# Substitutions in a minibinder against a Chloroflexota tetratricopeptide repeat protein

The target is a tetratricopeptide repeat protein from Chloroflexota.

Target sequence: MASVNWSGMVSAQEFEKLNLAAQAAFEHKDYPDAIRLYQQVLGTINPVEMPAAHAETRNNLSVALLKSGNAQAALEQASGTEQIFSGIRDPQRQAIALGNIAAALVELQRYDEGLEKYQLSADLFKQTGNSEMRSYVLREISVLQMKRGKQVDSLFAMDAALATKGKLNWRESIIKSLVRIIRRMMGSN

Starting binder sequence: RRFRRKLRRMLKNMTRAELREYAVDIAFEAAERLMEGDNEGDDDVIFELLEELIEVLEEIARQS

Co-folded model of the target and the binder:
Amino acid sequence: MASVNWSGMVSAQEFEKLNLAAQAAFEHKDYPDAIRLYQQVLGTINPVEMPAAHAETRNNLSVALLKSGNAQAALEQASGTEQIFSGIRDPQRQAIALGNIAAALVELQRYDEGLEKYQLSADLFKQTGNSEMRSYVLREISVLQMKRGKQVDSLFAMDAALATKGKLNWRESIIKSLVRIIRRMMGSN
Amino acid sequence: RRFRRKLRRMLKNMTRAELREYAVDIAFEAAERLMEGDNEGDDDVIFELLEELIEVLEEIARQS
């Protein structure tokens, strides 16, 4: 067989080459190049035949767009990918997609919508046992609650993030102690 | 330090409820500054807040 029919891709070699280049550009924080390359990666994927690969590439593009300051385009790319991963029963990628949607919403100052998506993301990471990513999302919720003027909710989200984390540095340990004091003082008369 | 004497005098005149609220306010400010990251001036303020918090907690314990 001189040719292989890659029904979901133009060429496996082209996809792999472009995807590696996009990842390298992203790691070097060259977000304009990462965006251009991820757009080319999308062009190599048939979304009907390979919906998960297409959705994952949309999510990668979304993060690059967000880092370059284009939150609206980032939201458009990430939206709907969470449902693709739900449909294939991939809760970890679904949680990642929801976190990307949330981050774009927060940059657009749509805080209530962003909080909802972050909460769903954190719940899914708990379900999958991904404590590192759950802790990361809870930290993002803490930052968001601070932006909303919800200082108590912000602090309690940080406490939850730290409770999920295995080892704390000295600053995090002091934060944990301060939260314990706050709970004790607020909880008794 | 000199401000510690003033602080202790103020705390002795506060009710238990006032002391608890003050402790919460101090702990909140310290936690917020710790979460906001590295500002060299913030370290000095954070340590002052923690010293103040310790004095408040000691007075609460003294009254119980």

All structures and outcomes below are computed predictions, and none has been confirmed by experiment.

## The surface from target Q151 to S188

The first candidate, R20K, is predicted to come out level with the starting binder, which serves as the working design. In binder helix 2, R20 rests against target M185 and hydrogen-bonds to target S188. Lysine keeps the positive charge and the M185 contact but loses the hydrogen bond, which therefore seems to contribute little.

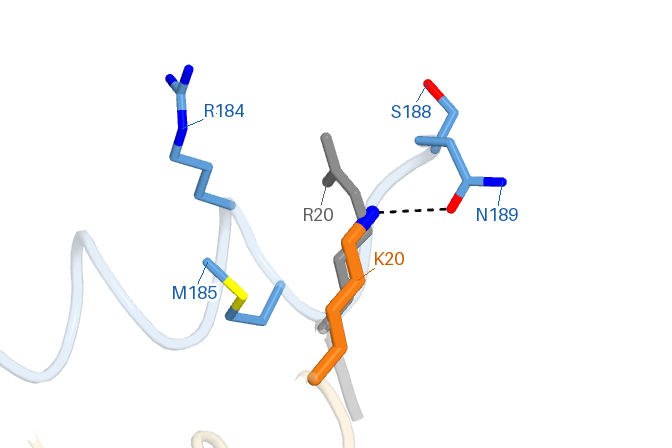
R20K near target R184, M185, S188 and N189, with the old side chain in gray, the new one in orange and target residues in blue. In every panel, a dashed line is a polar contact in that particular model; only those that persist from model to model count as bonds in the text.

With I60L, the binder is expected to grip the target about as well as before. Position 60 lies near the end of binder helix 3, and leucine meets target M185 just as isoleucine does. The two isomers appear interchangeable here, and the working design keeps I60.

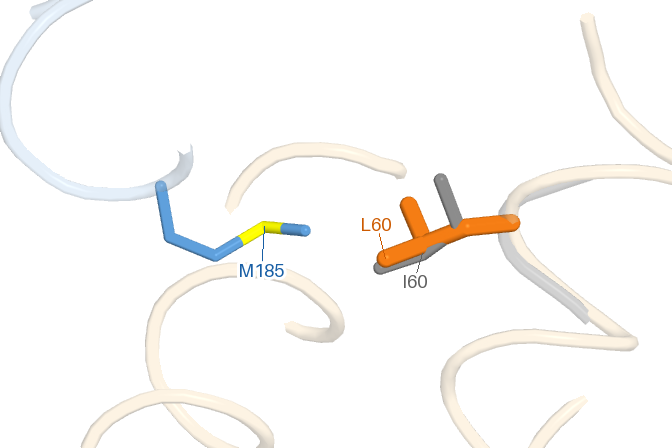
I60L beside target M185.

Taken alone, F28H is predicted to bind far less tightly than the working design. F28, in binder helix 2, sits among target Q151, V152, L155 and I182. The smaller, more polar histidine keeps Q151 and L155 but no longer reaches V152 or I182. Binder R20 also loses its bond to target S188, and binder V24 its contact with target M186. In this setting, histidine probably covers the hydrophobic patch too poorly.

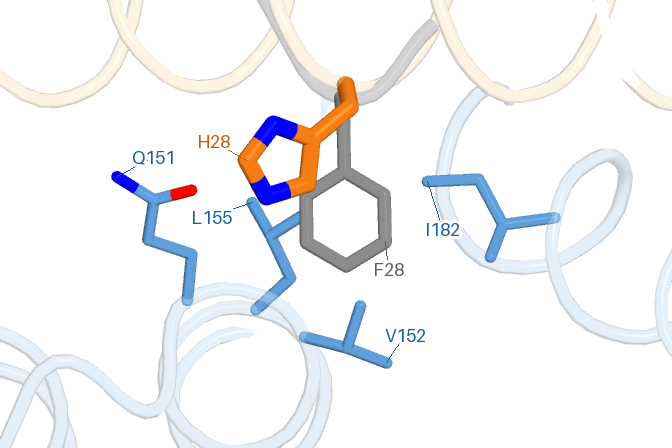
F28H among target Q151, V152, L155 and I182.

The L53F variant is dropped, as its predicted binding is weaker. L53, in binder helix 3, only grazes target L178 and I181, whereas phenylalanine presses against both and also reaches target I182. Meanwhile, binder F28 loses I182 and binder V24 loses target M186. The ring may gain its contacts by displacing helix 2 from more useful ones.

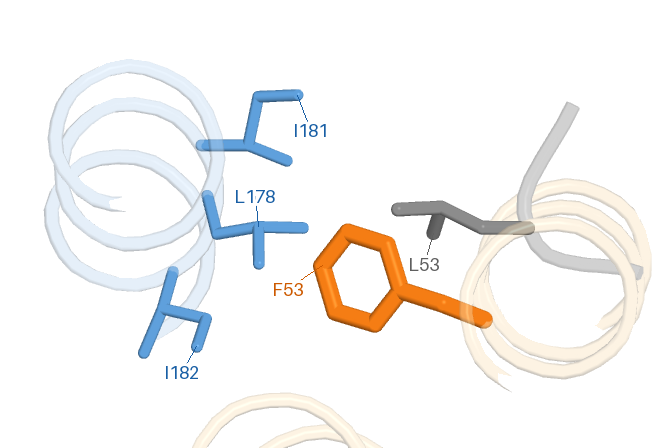
L53F with target L178, I181 and I182.

The model predicts that I60V leaves the strength of the interface about the same. Valine is one carbon shorter than isoleucine and has no stable contact with target M185 or any other target residue. Together with I60L, this suggests that position 60 is peripheral. The working design is unchanged.

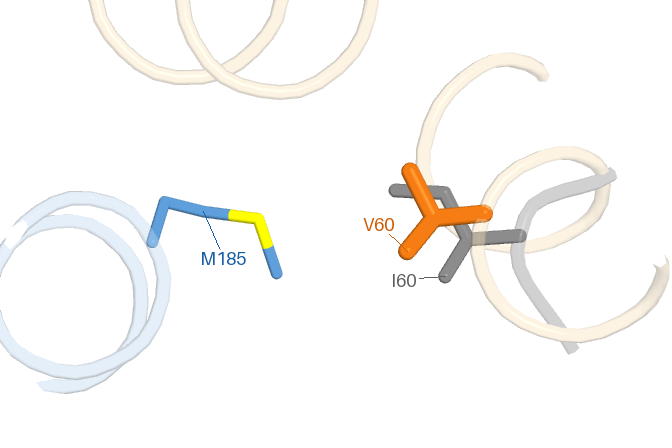
I60V near target M185.

## Binder helix 2 along target R171 to M185

The L34F candidate is expected to fall far behind the working design. L34, near the end of binder helix 2, nestles against target R171, I174 and I175 and forms a backbone hydrogen bond with R171. With phenylalanine, no reliable bound arrangement emerges, so new contacts cannot be assigned. A rigid ring may be too bulky for a site that accommodates leucine.

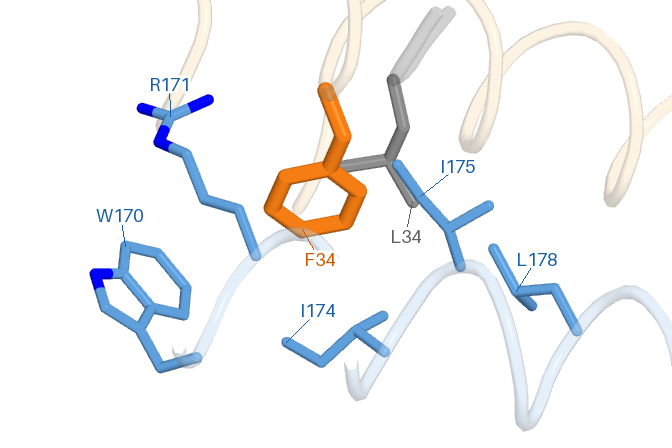
L34F with target W170, R171, I174, I175 and L178.

With A27T+F28Y, the predicted grip on the target is far worse. In the working design, both binder residues touch target I182, and F28 also meets target Q151, V152 and L155. The candidate cannot be placed on the target with confidence. Each substitution adds bulk and a hydroxyl group next to a largely nonpolar surface, so either or both could be responsible.

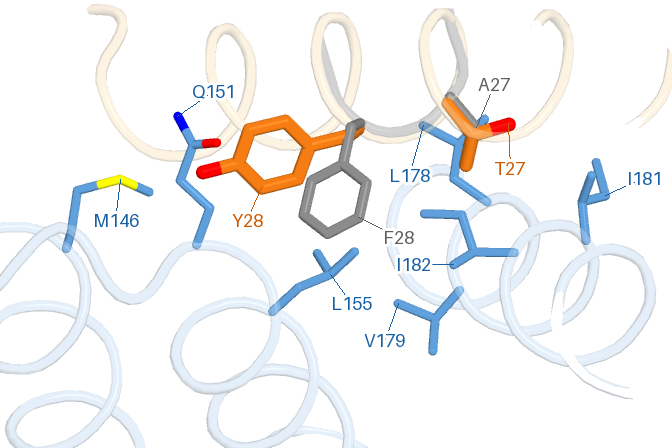
A27T+F28Y laid onto the earlier design's pose, with target M146, Q151, L155, L178, V179, I181 and I182.

On its own, A30G is predicted to bind about as tightly as the working design. A30, in binder helix 2, has only marginal contact with target L178, and the same holds for glycine. The methyl group seems to add little to the interface. Glycine generally destabilizes helices, though no penalty is evident here, and the substitution is not retained.

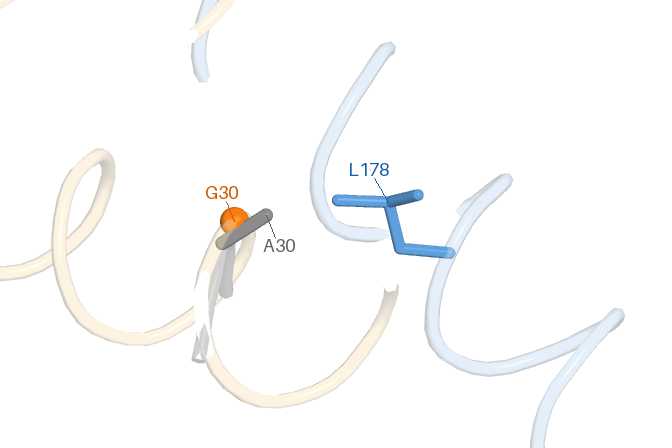
A30G near target L178.

The A23P variant has weaker predicted binding and is set aside. Proline turns the faint contact between binder position 23 and target M185 into a firm one. However, binder R20 loses both M185 and its bond to target S188, and binder L57 loses target I181. Proline lacks the backbone NH used in helical hydrogen bonding, so it may distort helix 2 and unseat this end of the binder.

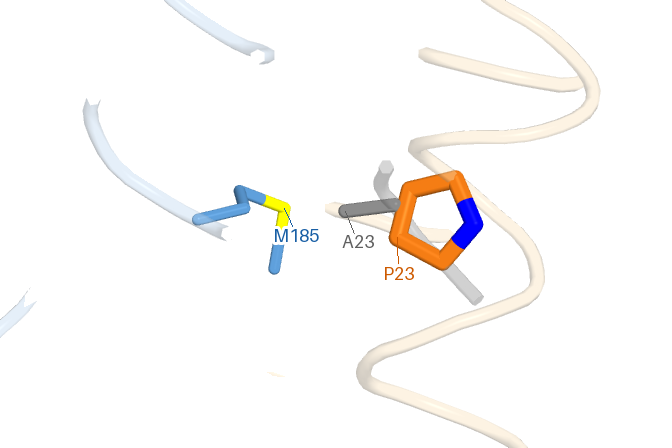
A23P beside target M185.

The model predicts that L34K greatly weakens the interface. As with L34F, no dependable complex is obtained. Lysine would put a positive charge where leucine lies against target I174 and I175, close to the positive charge of target R171. Poor nonpolar packing and charge repulsion are both plausible causes.

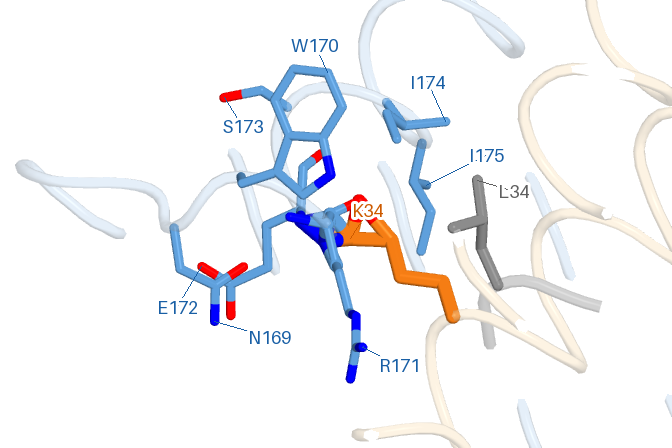
L34K beside the target segment from N169 to I175, including R171 and I174.

The A27R+R33E candidate is expected to finish far behind the working design. Binder A27 fits against target I182, while binder R33 only brushes target R171. The candidate's position on the target is too uncertain to give new contacts. A long, charged arginine in alanine's small space is the likelier problem, but the charge reversal at position 33 is not tested separately.

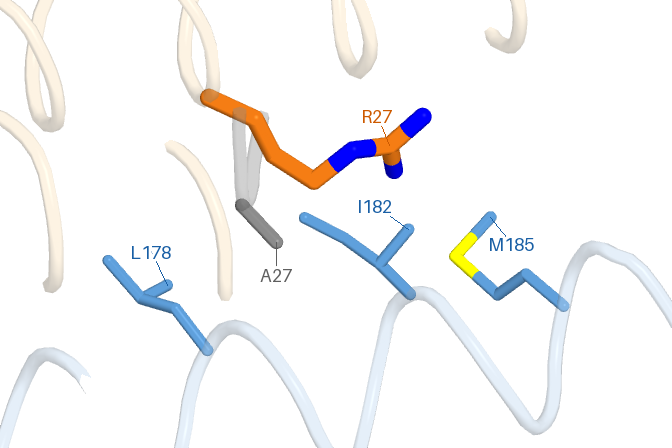
A27R with target L178, I182 and M185.

With F28Y+L50A, the binder is predicted to hold the target far less well. Tyrosine adds a hydroxyl to the ring facing target V152, L155 and I182, and alanine removes most of the helix 3 side chain that touches target I174. Again there is no trustworthy bound structure. Both candidates containing F28Y fare this way, which casts suspicion on tyrosine, although neither isolates it.

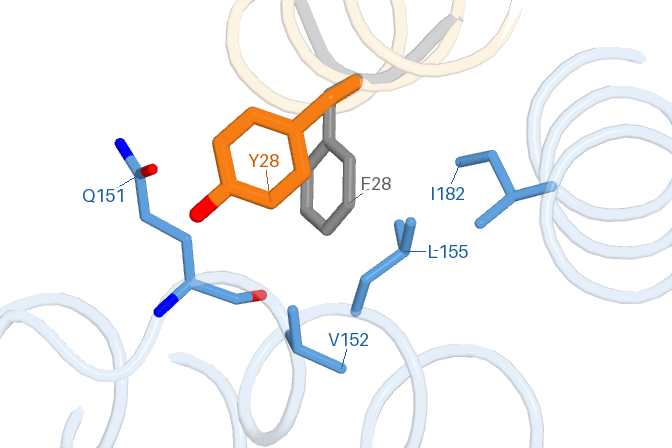
F28Y laid onto the earlier design's pose, with target Q151, V152, L155 and I182.

## Around target M146, Q151 and I174

Taken alone, E32M is predicted to bind more tightly and becomes the working design. E32, in binder helix 2, touches target M146 and hydrogen-bonds to target Q151. Methionine gives up that bond but lies against both residues and extends to target L155. A flexible, nonpolar chain probably suits this partly hydrophobic surface better than a carboxylate, which is costly to shield from water. The gain comes despite the loss of the bond between binder R20 and target S188.

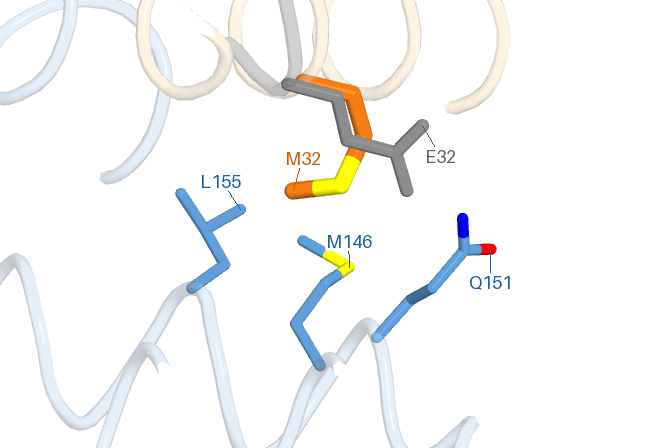
E32M with target M146, Q151 and L155.

The F28N+G37A variant is predicted to bind worse than the new working design and is dropped. Asparagine hydrogen-bonds to target Q151 and still touches target L155, but gives up target V152 and I182. In the binder loop after helix 2, alanine loses the backbone hydrogen bond that G37 makes with target R171. Binder M35 gains contact with target I175, while binder M32 loses L155. Reduced nonpolar coverage and an altered loop could each explain the decline.

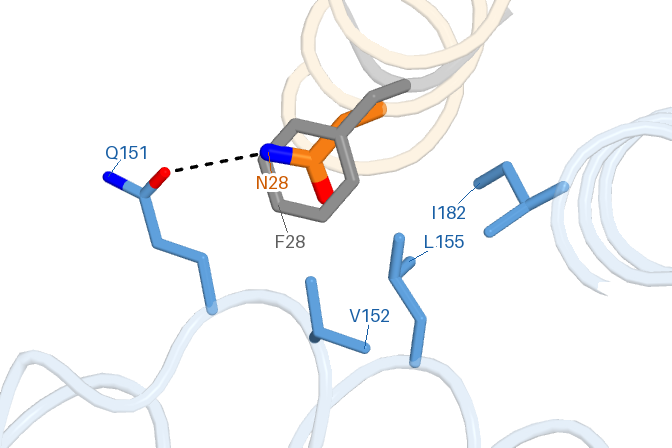
F28N among target Q151, V152, L155 and I182.

The model predicts that L34A weakens the interface severely. In the working design, L34 contacts target W170, R171, I174 and I175. Alanine touches only target R171 and E172, the backbone bond to R171 disappears, and the binder shifts. Binder R20 and A23 leave target M185, and new contacts from R20 to target N189 and from binder E21 to target Q151 do not compensate. Since larger, charged and smaller replacements all fare badly, L34 appears to anchor the binder through both shape and hydrophobicity.

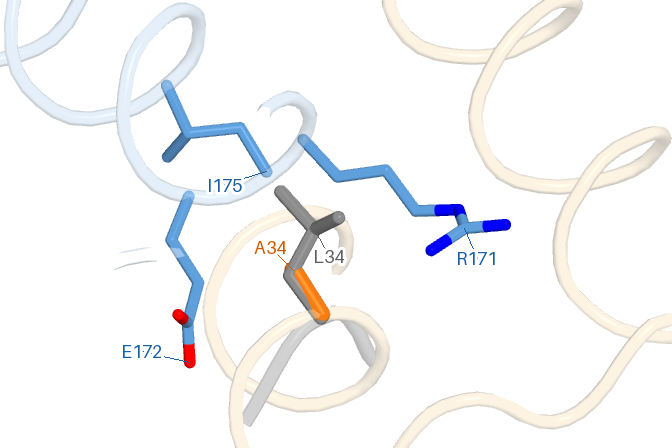
L34A with target R171, E172 and I175, with the old binder laid onto the new pose.

The L50F candidate is expected to come out behind the working design. In binder helix 3, leucine and phenylalanine both contact target I174 and L178, so the ring finds no new partner. Binder M35 gains target I175, while binder F47 loses target W170. The extra bulk may disturb neighboring packing, but these contacts do not clearly explain the result.

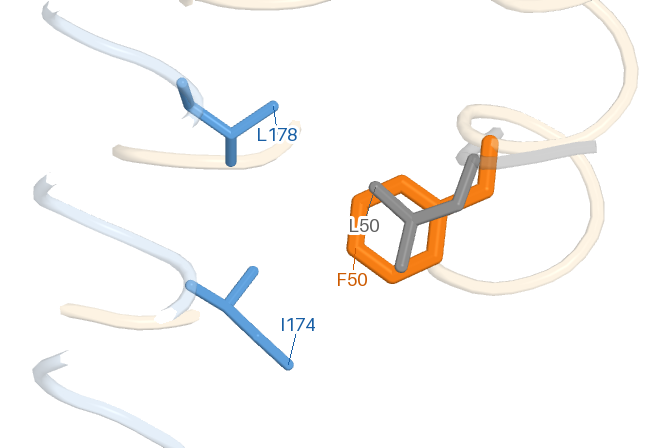
L50F beside target I174 and L178.

With F28H+E36F, the binder is predicted to grip the target better, and this candidate becomes the working design. Histidine loses target V152 and I182, keeps target Q151 and L155, and adds a contact with target M146 and a hydrogen bond to target S154. At binder position 36, glutamate scarcely reaches M146, whereas phenylalanine lies against target R139 and V143. Binder V24 picks up V152, binder D25 bonds to Q151, and binder R20 reaches target N189. In exchange, R20 loses a bond to the backbone of target R184, V24 loses target M185, and binder A31 loses L155.

F28H alone is strongly unfavorable in the starting binder, so its effect may depend on context. Here histidine has a polar partner, and M32 and F36 supply nonpolar contact nearby. E36F is never tested alone, however, so the gain belongs to the pair, and histidine may be either helpful or merely tolerated.

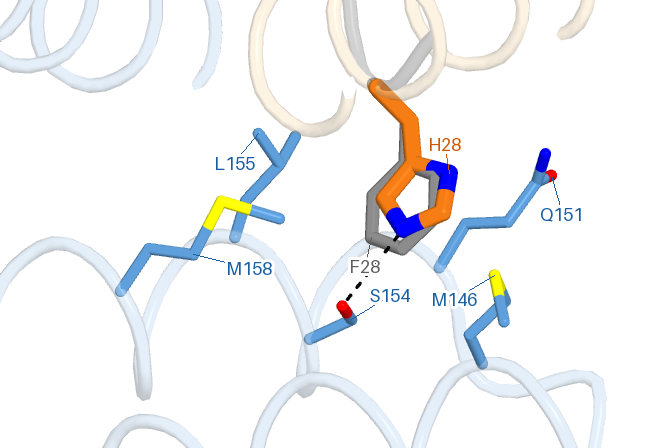
F28H with target M146, Q151, S154, L155 and M158, with the old binder laid onto the new pose.

On its own, V24I is predicted to bind about as tightly as the working design. In binder helix 2, isoleucine keeps valine's contacts with target V152 and I182 and adds target M185. The extra methyl group fits but brings no evident benefit, so V24 stays.

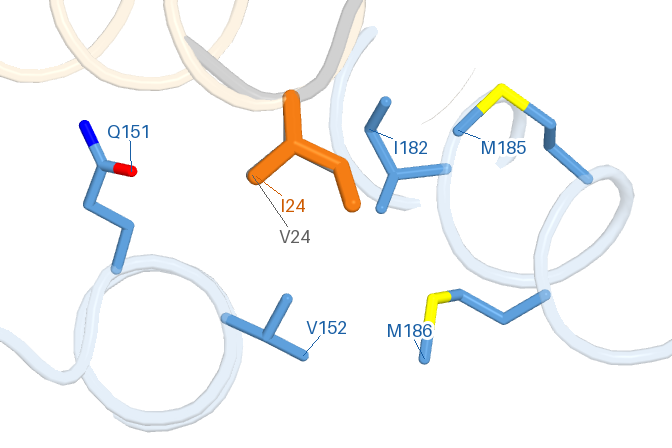
V24I among target Q151, V152, I182, M185 and M186.

## The interface as a whole

The best design overall carries F28H+E32M+E36F. Its predicted binding is far better than that of the starting binder, and its interface is modelled with confidence.

Final binder sequence: RRFRRKLRRMLKNMTRAELREYAVDIAHEAAMRLMFGDNEGDDDVIFELLEELIEVLEEIARQS

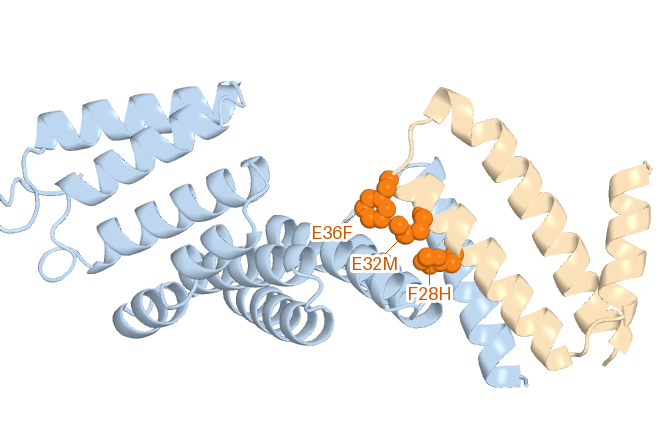
The whole final complex, with the target in pale blue, the binder in pale orange and the side chains that differ from the start as orange spheres.

The predictions favor a binder that lays helix 2 along the target's hydrophobic surface. Position 34 needs leucine, among the residues tried, against target R171, I174 and I175. Position 32 favors methionine over glutamate and, in the final design, meets target M146 and M158. Binder A31 and M35 cover target M158 and I175, while V24 and the small A27 cover target I182. Position 28 works as phenylalanine on the nonpolar patch, or as histidine bonded to target S154 when accompanied by M32 and by F36 against target R139 and V143.

Polar contacts border this core. Target R171 forms a salt bridge with binder D43 and hydrogen bonds with binder N39 and the backbone at positions 33 and 34, while target Q151 bonds to binder D25. In helix 3, L50 and L57 lie against target L178 and I181. Positions 20, 24, 30 and 60 tolerate the modest changes tried, without predicted gain.

The predictions argue against phenylalanine, lysine or alanine at position 34, proline at 23, and phenylalanine at 50 or 53. Larger polar residues at 27 and tyrosine or asparagine at 28 are also suspect, although they appear only in paired substitutions. Added contact is not sufficient by itself, particularly when it comes at the expense of packing elsewhere.